The site on this TerB family tellurite resistance protein from Rhodocyclales poses a mixed chemical problem. Leucine, valine, alanine and methionine form a greasy, largely helical surface, with arginine, glutamate and serine set among them. A binder must cover the hydrocarbon while accommodating the polar groups. All structures and binding effects here are computed predictions, and none comes from experiment.

Target sequence: MRSYPDDSTEAVARVVSLAMLVDGGLDPAETALVARSGMIEQLGLSPDGFDRVVQDFCHDLLQCSAHWSAGRLSLSPEVVEQLLGEIHQPAQRVRLLRTMLEIVAADGRVTQAEAALLSHAMRRWGDDLEH

Starting minibinder, a helical chain of 66 residues and our first lead: SEIESFIRRMIDIADLKYEEEGEEEGGRLLERLAKVIAAVVVEQFGLEEDKRERVEELVREYIRER

Predicted complex (target, then binder):
């Protein structure tokens, strides 16, 4: 799993990608939401820049021997800690949490894996006023 | 309570409002987010799955109070 600079655009985009991939693939509702919402542009990424982050993330997951079962990404707490640990700015953490909530809510269903990811993010970032 | 504070914080992060903006779109977003928040609360506090519907209703009540 490669490291990005703390609070970098790439680190932020990778957390977005994690929320999209947590159930083993890009759901059409989530993909459509991201494309229509302008959230990638709000992060300061071009569509091509975001695609590259997603591709690099998938590549790193395969190389880290991440467990994929029944098309579902197995969330190693260590990997999640690495990705969330790259985001330090309180305003960015709040924005990311909102984005992750919107992605998870896009299809009207919440899996346990998605709930666990969001619960982990809330615990890791604790008080969103860490600053 | 700890659970109440957590719910209100998630509602604040989602930036939900009293008034529904766009009747059908706003209603569907509210319902989806209440389900998400309830699922996260159940996970965070280790609640029994049969509590999820009650937590979901509580989330909707807090949103309406805003």
């Amino acid at each position: 799993m490669r490291s990005y600079p703390d609070d970098s655009t790439e680190a932020v985009a990778r957390v977005v990608s994690l929320a999209m991939l947590v159930d083993g693939g890009l759901d059409p509702a989530e993909t459509a939401l991201v494309a229509r919402s302008g959230m990638i542009e709000q992060l300061g990424l071009s569509p091509d820049g975001f695609d590259r982050v997603v591709q690099d993330f998938c590549h790193d997951l395969l190389q880290c021997s991440a467990h994929w079962s029944a098309g579902r990404l197995s969330l190693s707490p260590e990997v999640v800690e690495q990705l969330l640990g790259e985001i330090h700015q309180p305003a960015q953490r709040v924005r990311l949490l909102r984005t992750m909530l919107e992605i998870v809510a896009a299809d009207g269903r919440v899996t346990q894996a998605e709930a666990a990811l969001l619960s982990h993010a809330m615990r890791r970032w604790g008080d969103d006023l860490e600053h | 309570s700890e659970i109440e504070s957590f719910i209100r914080r998630m509602i604040d992060i989602a930036d939900l409002k009293y008034e529904e903006e766009g009747e059908e779109e706003g209603g569907r977003l509210l319902e989806r987010l209440a389900k998400v928040i309830a699922a996260v609360v159940v996970e965070q506090f280790g609640l029994e799955e049969d509590k999820r519907e009650r937590v979901e209703e509580l989330v909707r009540e807090y949103i309406r109070e805003r």

## Design 1: Positions 9 and 44

Q: Binder Arg9 hydrogen-bonds to the backbone of target Gly126, while binder Gln44 hydrogen-bonds to target Ser119 and rests against Arg123. How should Arg9→Ser/Gln44→Leu rank against the current lead in predicted binding?

A: Far below it. No reliable complex emerges. Leucine's side chain cannot hydrogen-bond and serine has little reach, so both links may be gone, though their costs cannot be separated.

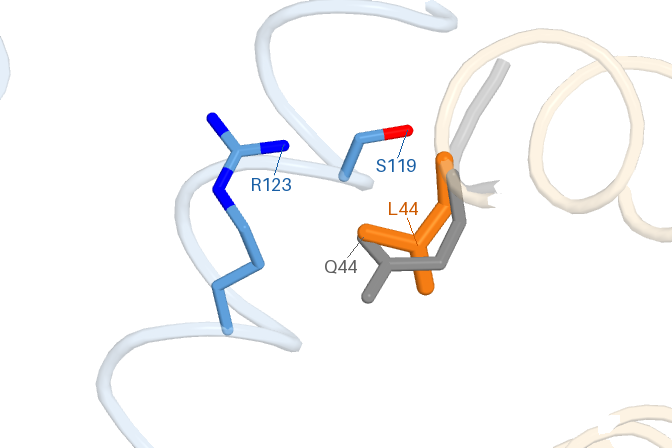
Gln44→Leu beside target Ser119 and Arg123, with the old side chain gray, the new one orange and target residues blue. The close-ups each come from a single predicted structure, whose polar contacts are dashed; only those that persist from model to model count as bonds in the text.

## Design 2: Positions 10, 35 and 43

Q: Binder Met10 touches target Met122, Lys35 grazes target Gly108 and Val110, and Glu43 lies against target Ala115, Ala116 and Ser119. Which way does predicted binding move with Met10→Phe/Lys35→Tyr/Glu43→Leu?

A: Sharply downward. The binder cannot be placed with confidence. Rigid rings may fit poorly where flexible chains sat, and leucine offers Ser119 no polar partner.

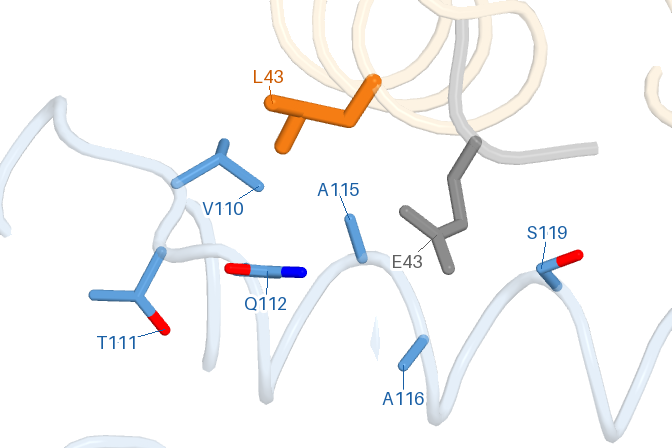
Glu43→Leu near target Ala115, Ala116 and Ser119.

## Design 3: Positions 10, 32, 33 and 43

Q: Besides Met10 and Glu43, take binder Arg32, against target Ala105 and Gly108, and Leu33, against target Leu101. Does Met10→Leu/Arg32→Gln/Leu33→Ala/Glu43→Trp gain or lose predicted affinity?

A: It loses heavily, leaving no trustworthy arrangement to inspect. Alanine probably uncovers Leu101, and tryptophan may crowd the target helix, but any of the edits could contribute.

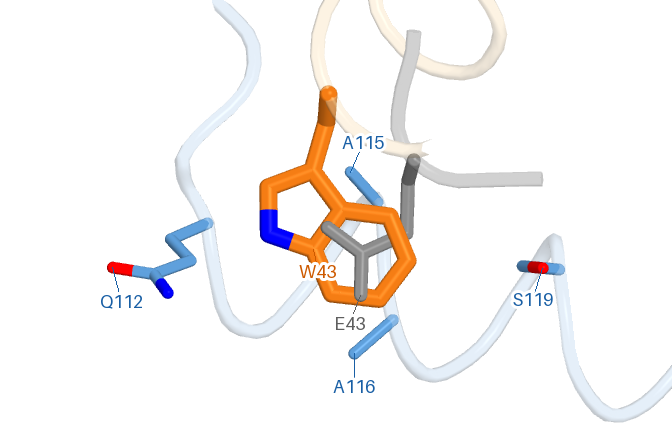
Glu43→Trp near target Gln112, Ala115, Ala116 and Ser119.

## Design 4: Positions 13, 32, 40 and 43

Q: Binder Ile13 nestles among target Leu97, Arg98, Leu101 and Met122, and Val40 meets target Leu118 and Ser119. Arg32 and Glu43 sit as before. Does Ile13→Val/Arg32→Lys/Val40→Ala/Glu43→Gly raise, lower or preserve modelled binding?

A: It lowers it greatly, and the docking becomes uncertain. Every replacement is smaller, which plausibly hollows out the interface, and glycine also favors helices poorly.

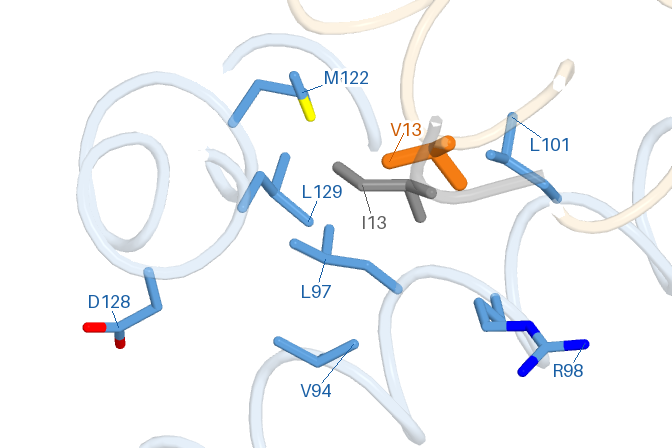
Ile13→Val among target Leu97, Arg98, Leu101 and Met122.

## Design 5: Positions 9 and 29

Q: Binder Arg9 has its hydrogen bond to target Gly126, while Leu29 has no lasting target contact. How would you describe the predicted impact of Arg9→Ile/Leu29→Arg on binding?

A: Positive, and this becomes the current lead. Arg29 forms a salt bridge with target Glu102, Ile9 brushes target Met122, Leu129 and Glu130, and binder Met10 now reaches target Leu101. Pairing opposite charges where leucine made no steady contact is an attractive explanation, although neither edit is tested alone.

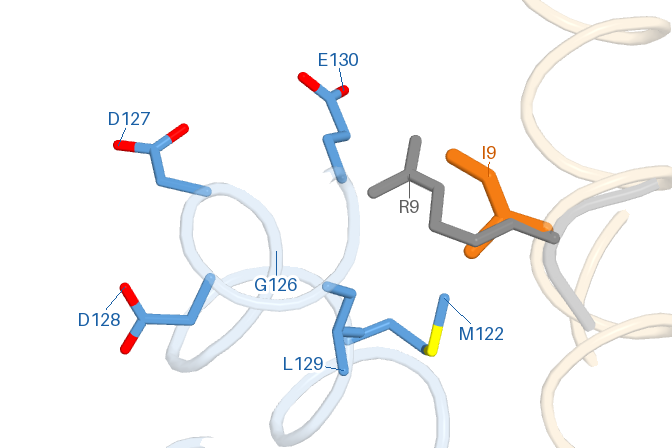
Arg9→Ile near target Met122, Gly126, Leu129 and Glu130.

## Design 6: Positions 29 and 43

Q: Binder Arg29 now pairs with target Glu102, and Glu43 still covers target Ala115, Ala116 and Ser119. Where should Arg29→Phe/Glu43→Asp rank against the current lead in predicted binding?

A: Far below it. Phe29 only skims target Ala105, and binder Leu33 loses its hold on Leu101 and Ala105. Asp43 adds a hydrogen bond to Ser119, but the lost salt bridge and packing probably outweigh it.

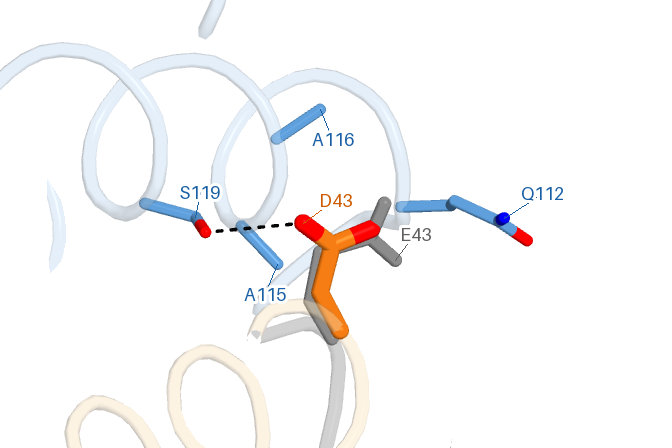
Glu43→Asp beside target Ala115, Ala116 and Ser119.

## Design 7: Positions 35 and 44

Q: Binder Lys35 lightly touches target Gly108 and Val110, and Gln44 engages target Ser119 and Arg123. Which direction does computed binding take with Lys35→Ser/Gln44→Trp?

A: Downward. Ser35 barely reaches Val110. Trp44 lies against target Met122 and Arg123, with a backbone hydrogen bond to the latter, but the Ser119 bond disappears. A compact amide may suit this polar edge better than a large ring.

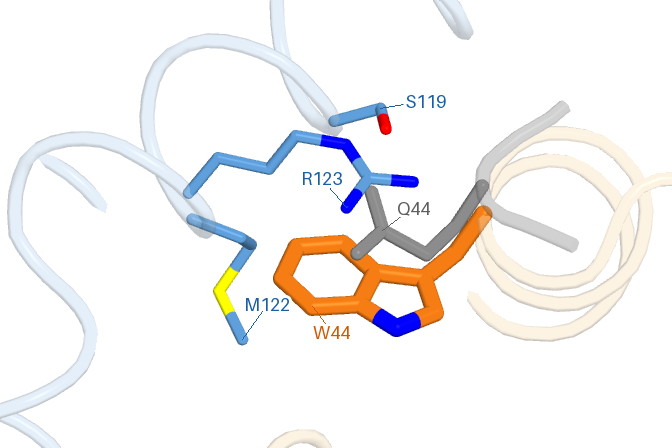
Gln44→Trp near target Ser119, Met122 and Arg123.

## Design 8: Positions 6, 15, 43 and 56

Q: Binder Phe6 touches target Met122, loop residue Asp15 forms a salt bridge with target Arg98, Glu43 covers target Ala115, Ala116 and Ser119, and Glu56 has no steady partner. Is Phe6→Tyr/Asp15→Gly/Glu43→His/Glu56→Ala expected to gain or lose affinity?

A: It gains, and all four edits pass into the current lead. Tyr6 keeps Met122, His43 keeps both alanines, and Ala56 stays off the target. Gly15 gives up the salt bridge. Elsewhere some packing is lost, but binder Ile9 settles on target Leu129 and binder Arg52 hydrogen-bonds to the target's Val110 backbone. Removing negative charge beside the alanines may help, though no edit can claim the credit.

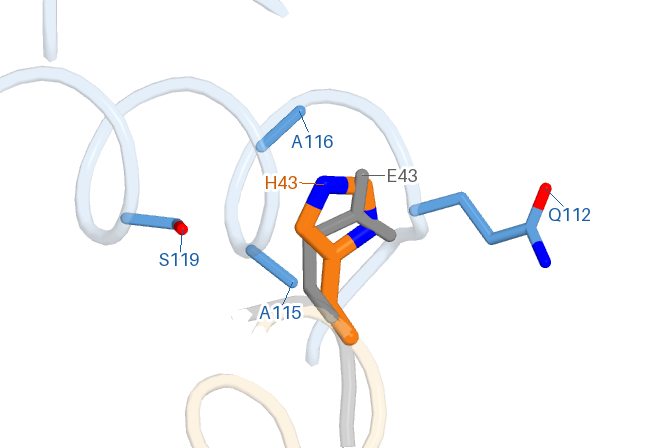
Glu43→His beside target Ala115, Ala116 and Ser119.

## Design 9: Positions 13, 33, 40 and 49

Q: Binder Ile13 contacts target Leu97, Arg98, Met122 and Leu129, and Leu33 contacts target Leu101, Glu102 and Ala105. Val40 meets target Leu118 and Ser119, while Glu49 grazes Gln112. Does Ile13→Gly/Leu33→Glu/Val40→Met/Glu49→Met raise, lower or preserve predicted binding?

A: It lowers it severely. Gly13 scarcely touches target Val94 and Leu129, and Glu33 retains only Leu101. Met40 reaches Leu118 and Met122, while Met49 remains marginal. Stripping out a central side chain and placing an acid against leucine are the likeliest costs.

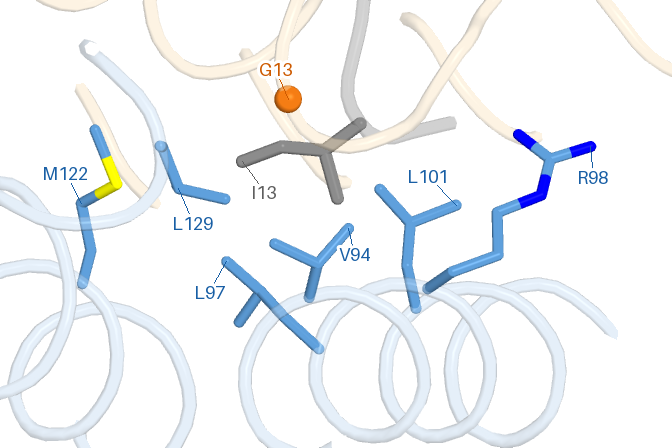
Ile13→Gly among target Val94, Leu97, Arg98, Met122 and Leu129.

## Design 10: Positions 59, 61 and 66

Q: Binder Val59 and Glu61, in the third helix, and terminal Arg66 make no steady target contact. What impact on binding is predicted for Val59→Ala/Glu61→Arg/Arg66→Asn?

A: A negative one. The replacements also stay clear of the target, so their contacts do not explain it. Packing shifts elsewhere, and binder Arg52 loses its bond to target Val110, perhaps because the third helix sits differently.

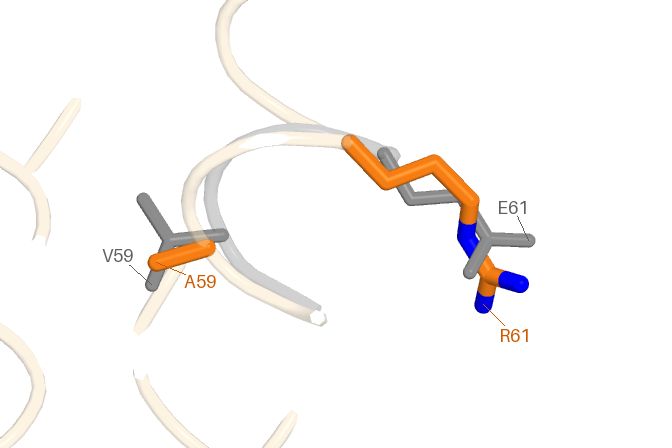
Val59→Ala and Glu61→Arg, with no target residue close enough to draw.

## Design 11: Positions 9 and 59

Q: Binder Ile9 rests on target Leu129 and Glu130, whereas Val59 lies away from the target. How should Ile9→Arg/Val59→Ala rank against the current lead in modelled binding?

A: Below it. Arg9 only brushes target Met122, Gly126 and Asp127, and Ala59 gains no partner. Lost packing on Leu129 could matter, but Val59→Ala appears in design 10 too and may share the blame.

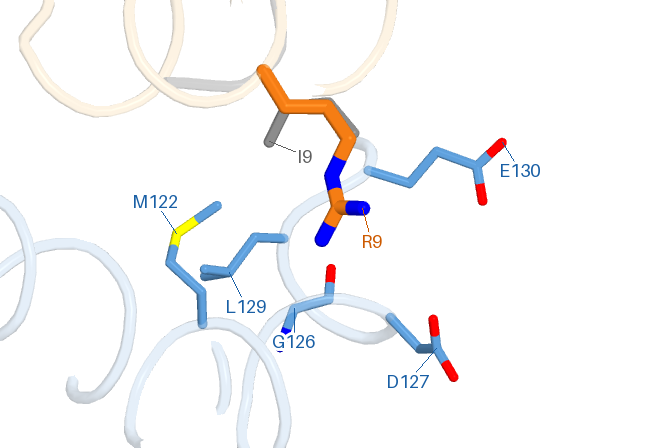
Ile9→Arg near target Met122, Gly126, Asp127, Leu129 and Glu130.

## Design 12: Positions 6, 33 and 39

Q: Binder Tyr6 covers target Met122, Leu33 spans target Leu101, Glu102 and Ala105, and Ala39 touches target Val110. Which way does predicted binding go with Tyr6→His/Leu33→Val/Ala39→Asp?

A: Steeply downward, with no dependable bound structure. Histidine and valine offer less hydrophobic surface, and aspartate would probably shed water beside Val110 without a compensating partner.

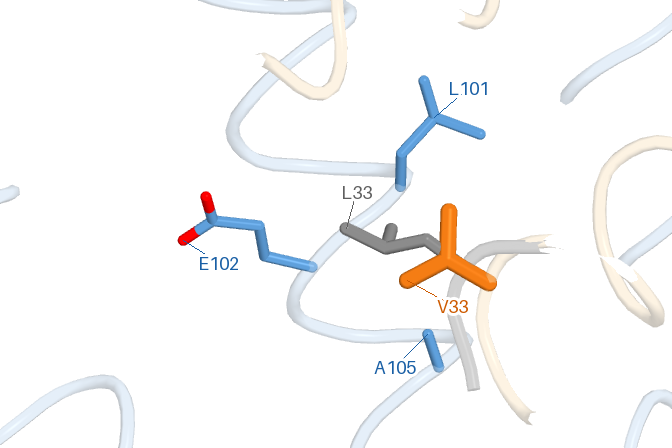
Leu33→Val beside target Leu101, Glu102 and Ala105.

## Design 13: Positions 10, 29 and 44

Q: Binder Met10 touches target Met122, Arg29 pairs with target Glu102, and Gln44 hydrogen-bonds to target Ser119 and Arg123. Does Met10→Thr/Arg29→Pro/Gln44→Leu gain or lose computed affinity?

A: It loses a great deal, and no convincing complex forms. Neither proline nor leucine can supply the former polar links. Proline may also disrupt the second helix, while threonine lacks methionine's reach.

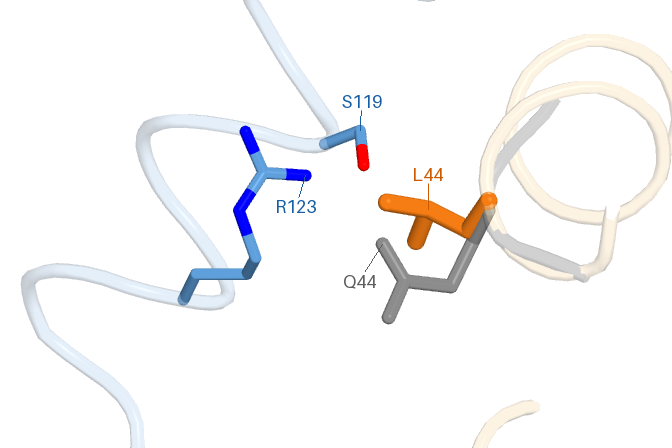
Gln44→Leu near target Ser119 and Arg123, with the variant overlaid on the earlier design's pose.

## Design 14: Positions 9, 14, 29 and 43

Q: Binder Ile9 lies on target Leu129 and Glu130, Ala14 skims target Arg98 and Leu101, Arg29 pairs with target Glu102, and His43 covers target Ala115 and Ala116. Does Ile9→Arg/Ala14→Leu/Arg29→Leu/His43→Glu raise, lower or preserve expected binding?

A: It lowers it greatly. Arg9 forms a salt bridge with Glu130, Leu14 settles against Leu97, Arg98 and Leu101, and Glu43 keeps the alanines, but Leu29 loses Glu102. Three edits restore starting residues, so earlier gains are probably undone despite the new contacts.

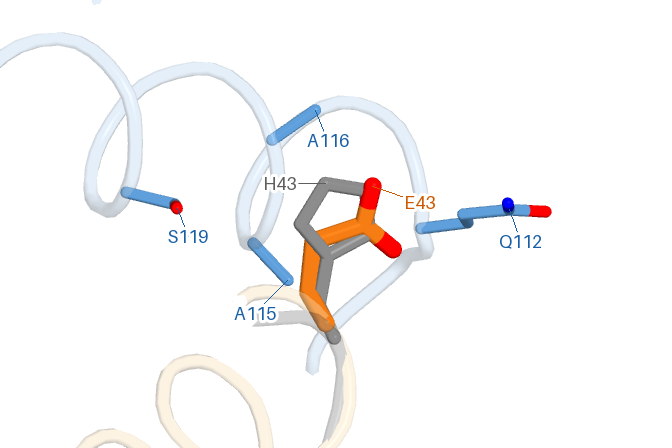
His43→Glu near target Ala115, Ala116 and Ser119.

## Design 15: Positions 39, 43 and 49

Q: Binder Ala39 meets target Val110, His43 meets target Ala115 and Ala116, and Glu49 just reaches target Gln112. How would you describe the predicted effect of Ala39→Phe/His43→Phe/Glu49→Asp on binding?

A: Negative. Phe39 spreads over Val110, Thr111, Gln112 and Ala115, Phe43 adds Ser119, and Asp49 loses touch. Meanwhile, hydrogen bonds from binder Gln44 to target Arg123 and from binder Arg52 to Val110 vanish. The rings may nudge the binder out of position.

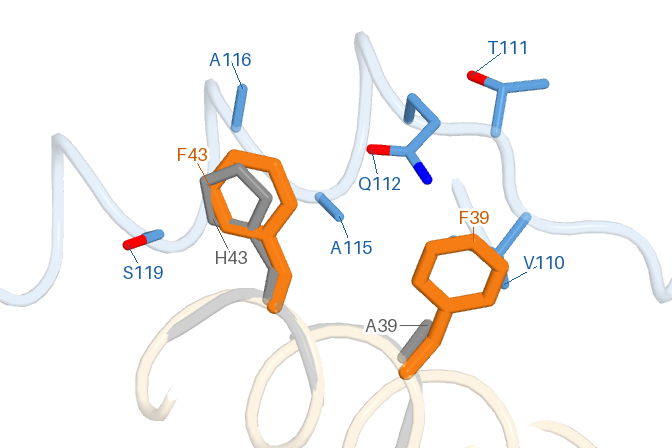
His43→Phe and Ala39→Phe near target Val110, Gln112, Ala115, Ala116 and Ser119.

## Design 16: Positions 41, 43 and 62

Q: Binder His43 lies against target Ala115 and Ala116, while Val41 and Tyr62 have no steady target contact. Where should Val41→Ala/His43→Asn/Tyr62→Leu rank against the current lead in predicted binding?

A: Above it, and all three edits are kept. Asn43 retains the alanines and hydrogen-bonds to target Ser119, which binder Gln44 releases. Binder Ile9 gains target Met122 as Ile13 leaves it. Asp43 made a Ser119 bond in design 6 too, so that bond alone guarantees nothing. A neutral amide may suit this spot, although Ala41 and Leu62, both off the target, could help indirectly.

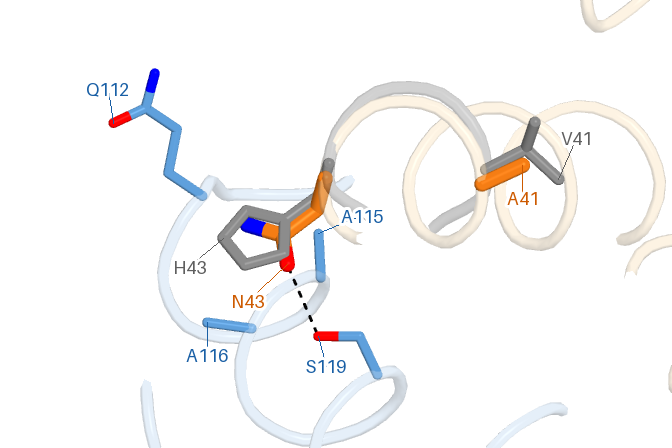
His43→Asn and Val41→Ala, with target Gln112, Ala115, Ala116 and Ser119.

## What the target asks of a binder

Design 16 is the overall best, predicted to bind far better than the start, with a confidently modelled interface. It carries Phe6→Tyr/Arg9→Ile/Asp15→Gly/Leu29→Arg/Val41→Ala/Glu43→Asn/Glu56→Ala/Tyr62→Leu.

Final sequence: SEIESYIRIMIDIAGLKYEEEGEEEGGRRLERLAKVIAAVAVNQFGLEEDKRERVAELVRELIRER

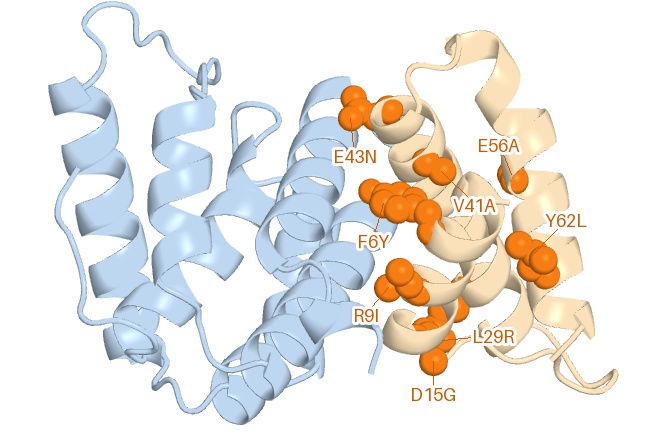
The final complex, with the target pale blue, the binder pale orange and side chains differing from the start as orange spheres.

The predictions favor a well-filled hydrophobic center. On the binder's first helix, Tyr6, Ile9 and Met10 surround target Met122, while Ile13 meets Leu97, Arg98 and Leu129. On the second, Leu33 covers target Leu101 and Ala105, Val36 covers Val104, Ala105 and Val110, a small Ala39 touches Val110, and Val40 meets Leu118.

Around that center, they favor well-placed polar groups: binder Arg29 opposite target Glu102, a compact neutral Asn43 at Ser119, Gln44 at Arg123, and Arg32 and Arg52 donating hydrogen bonds to the backbones of Ala105 and Val110.

They disfavor shrinking binder positions 13 and 33, putting acids at 33 or 39, replacing Arg29 with a nonpolar residue, and placing large hydrophobic groups at 43 or 44. Since edits always come in groups, each preference remains an inference, and extra contact alone does not ensure better predicted binding.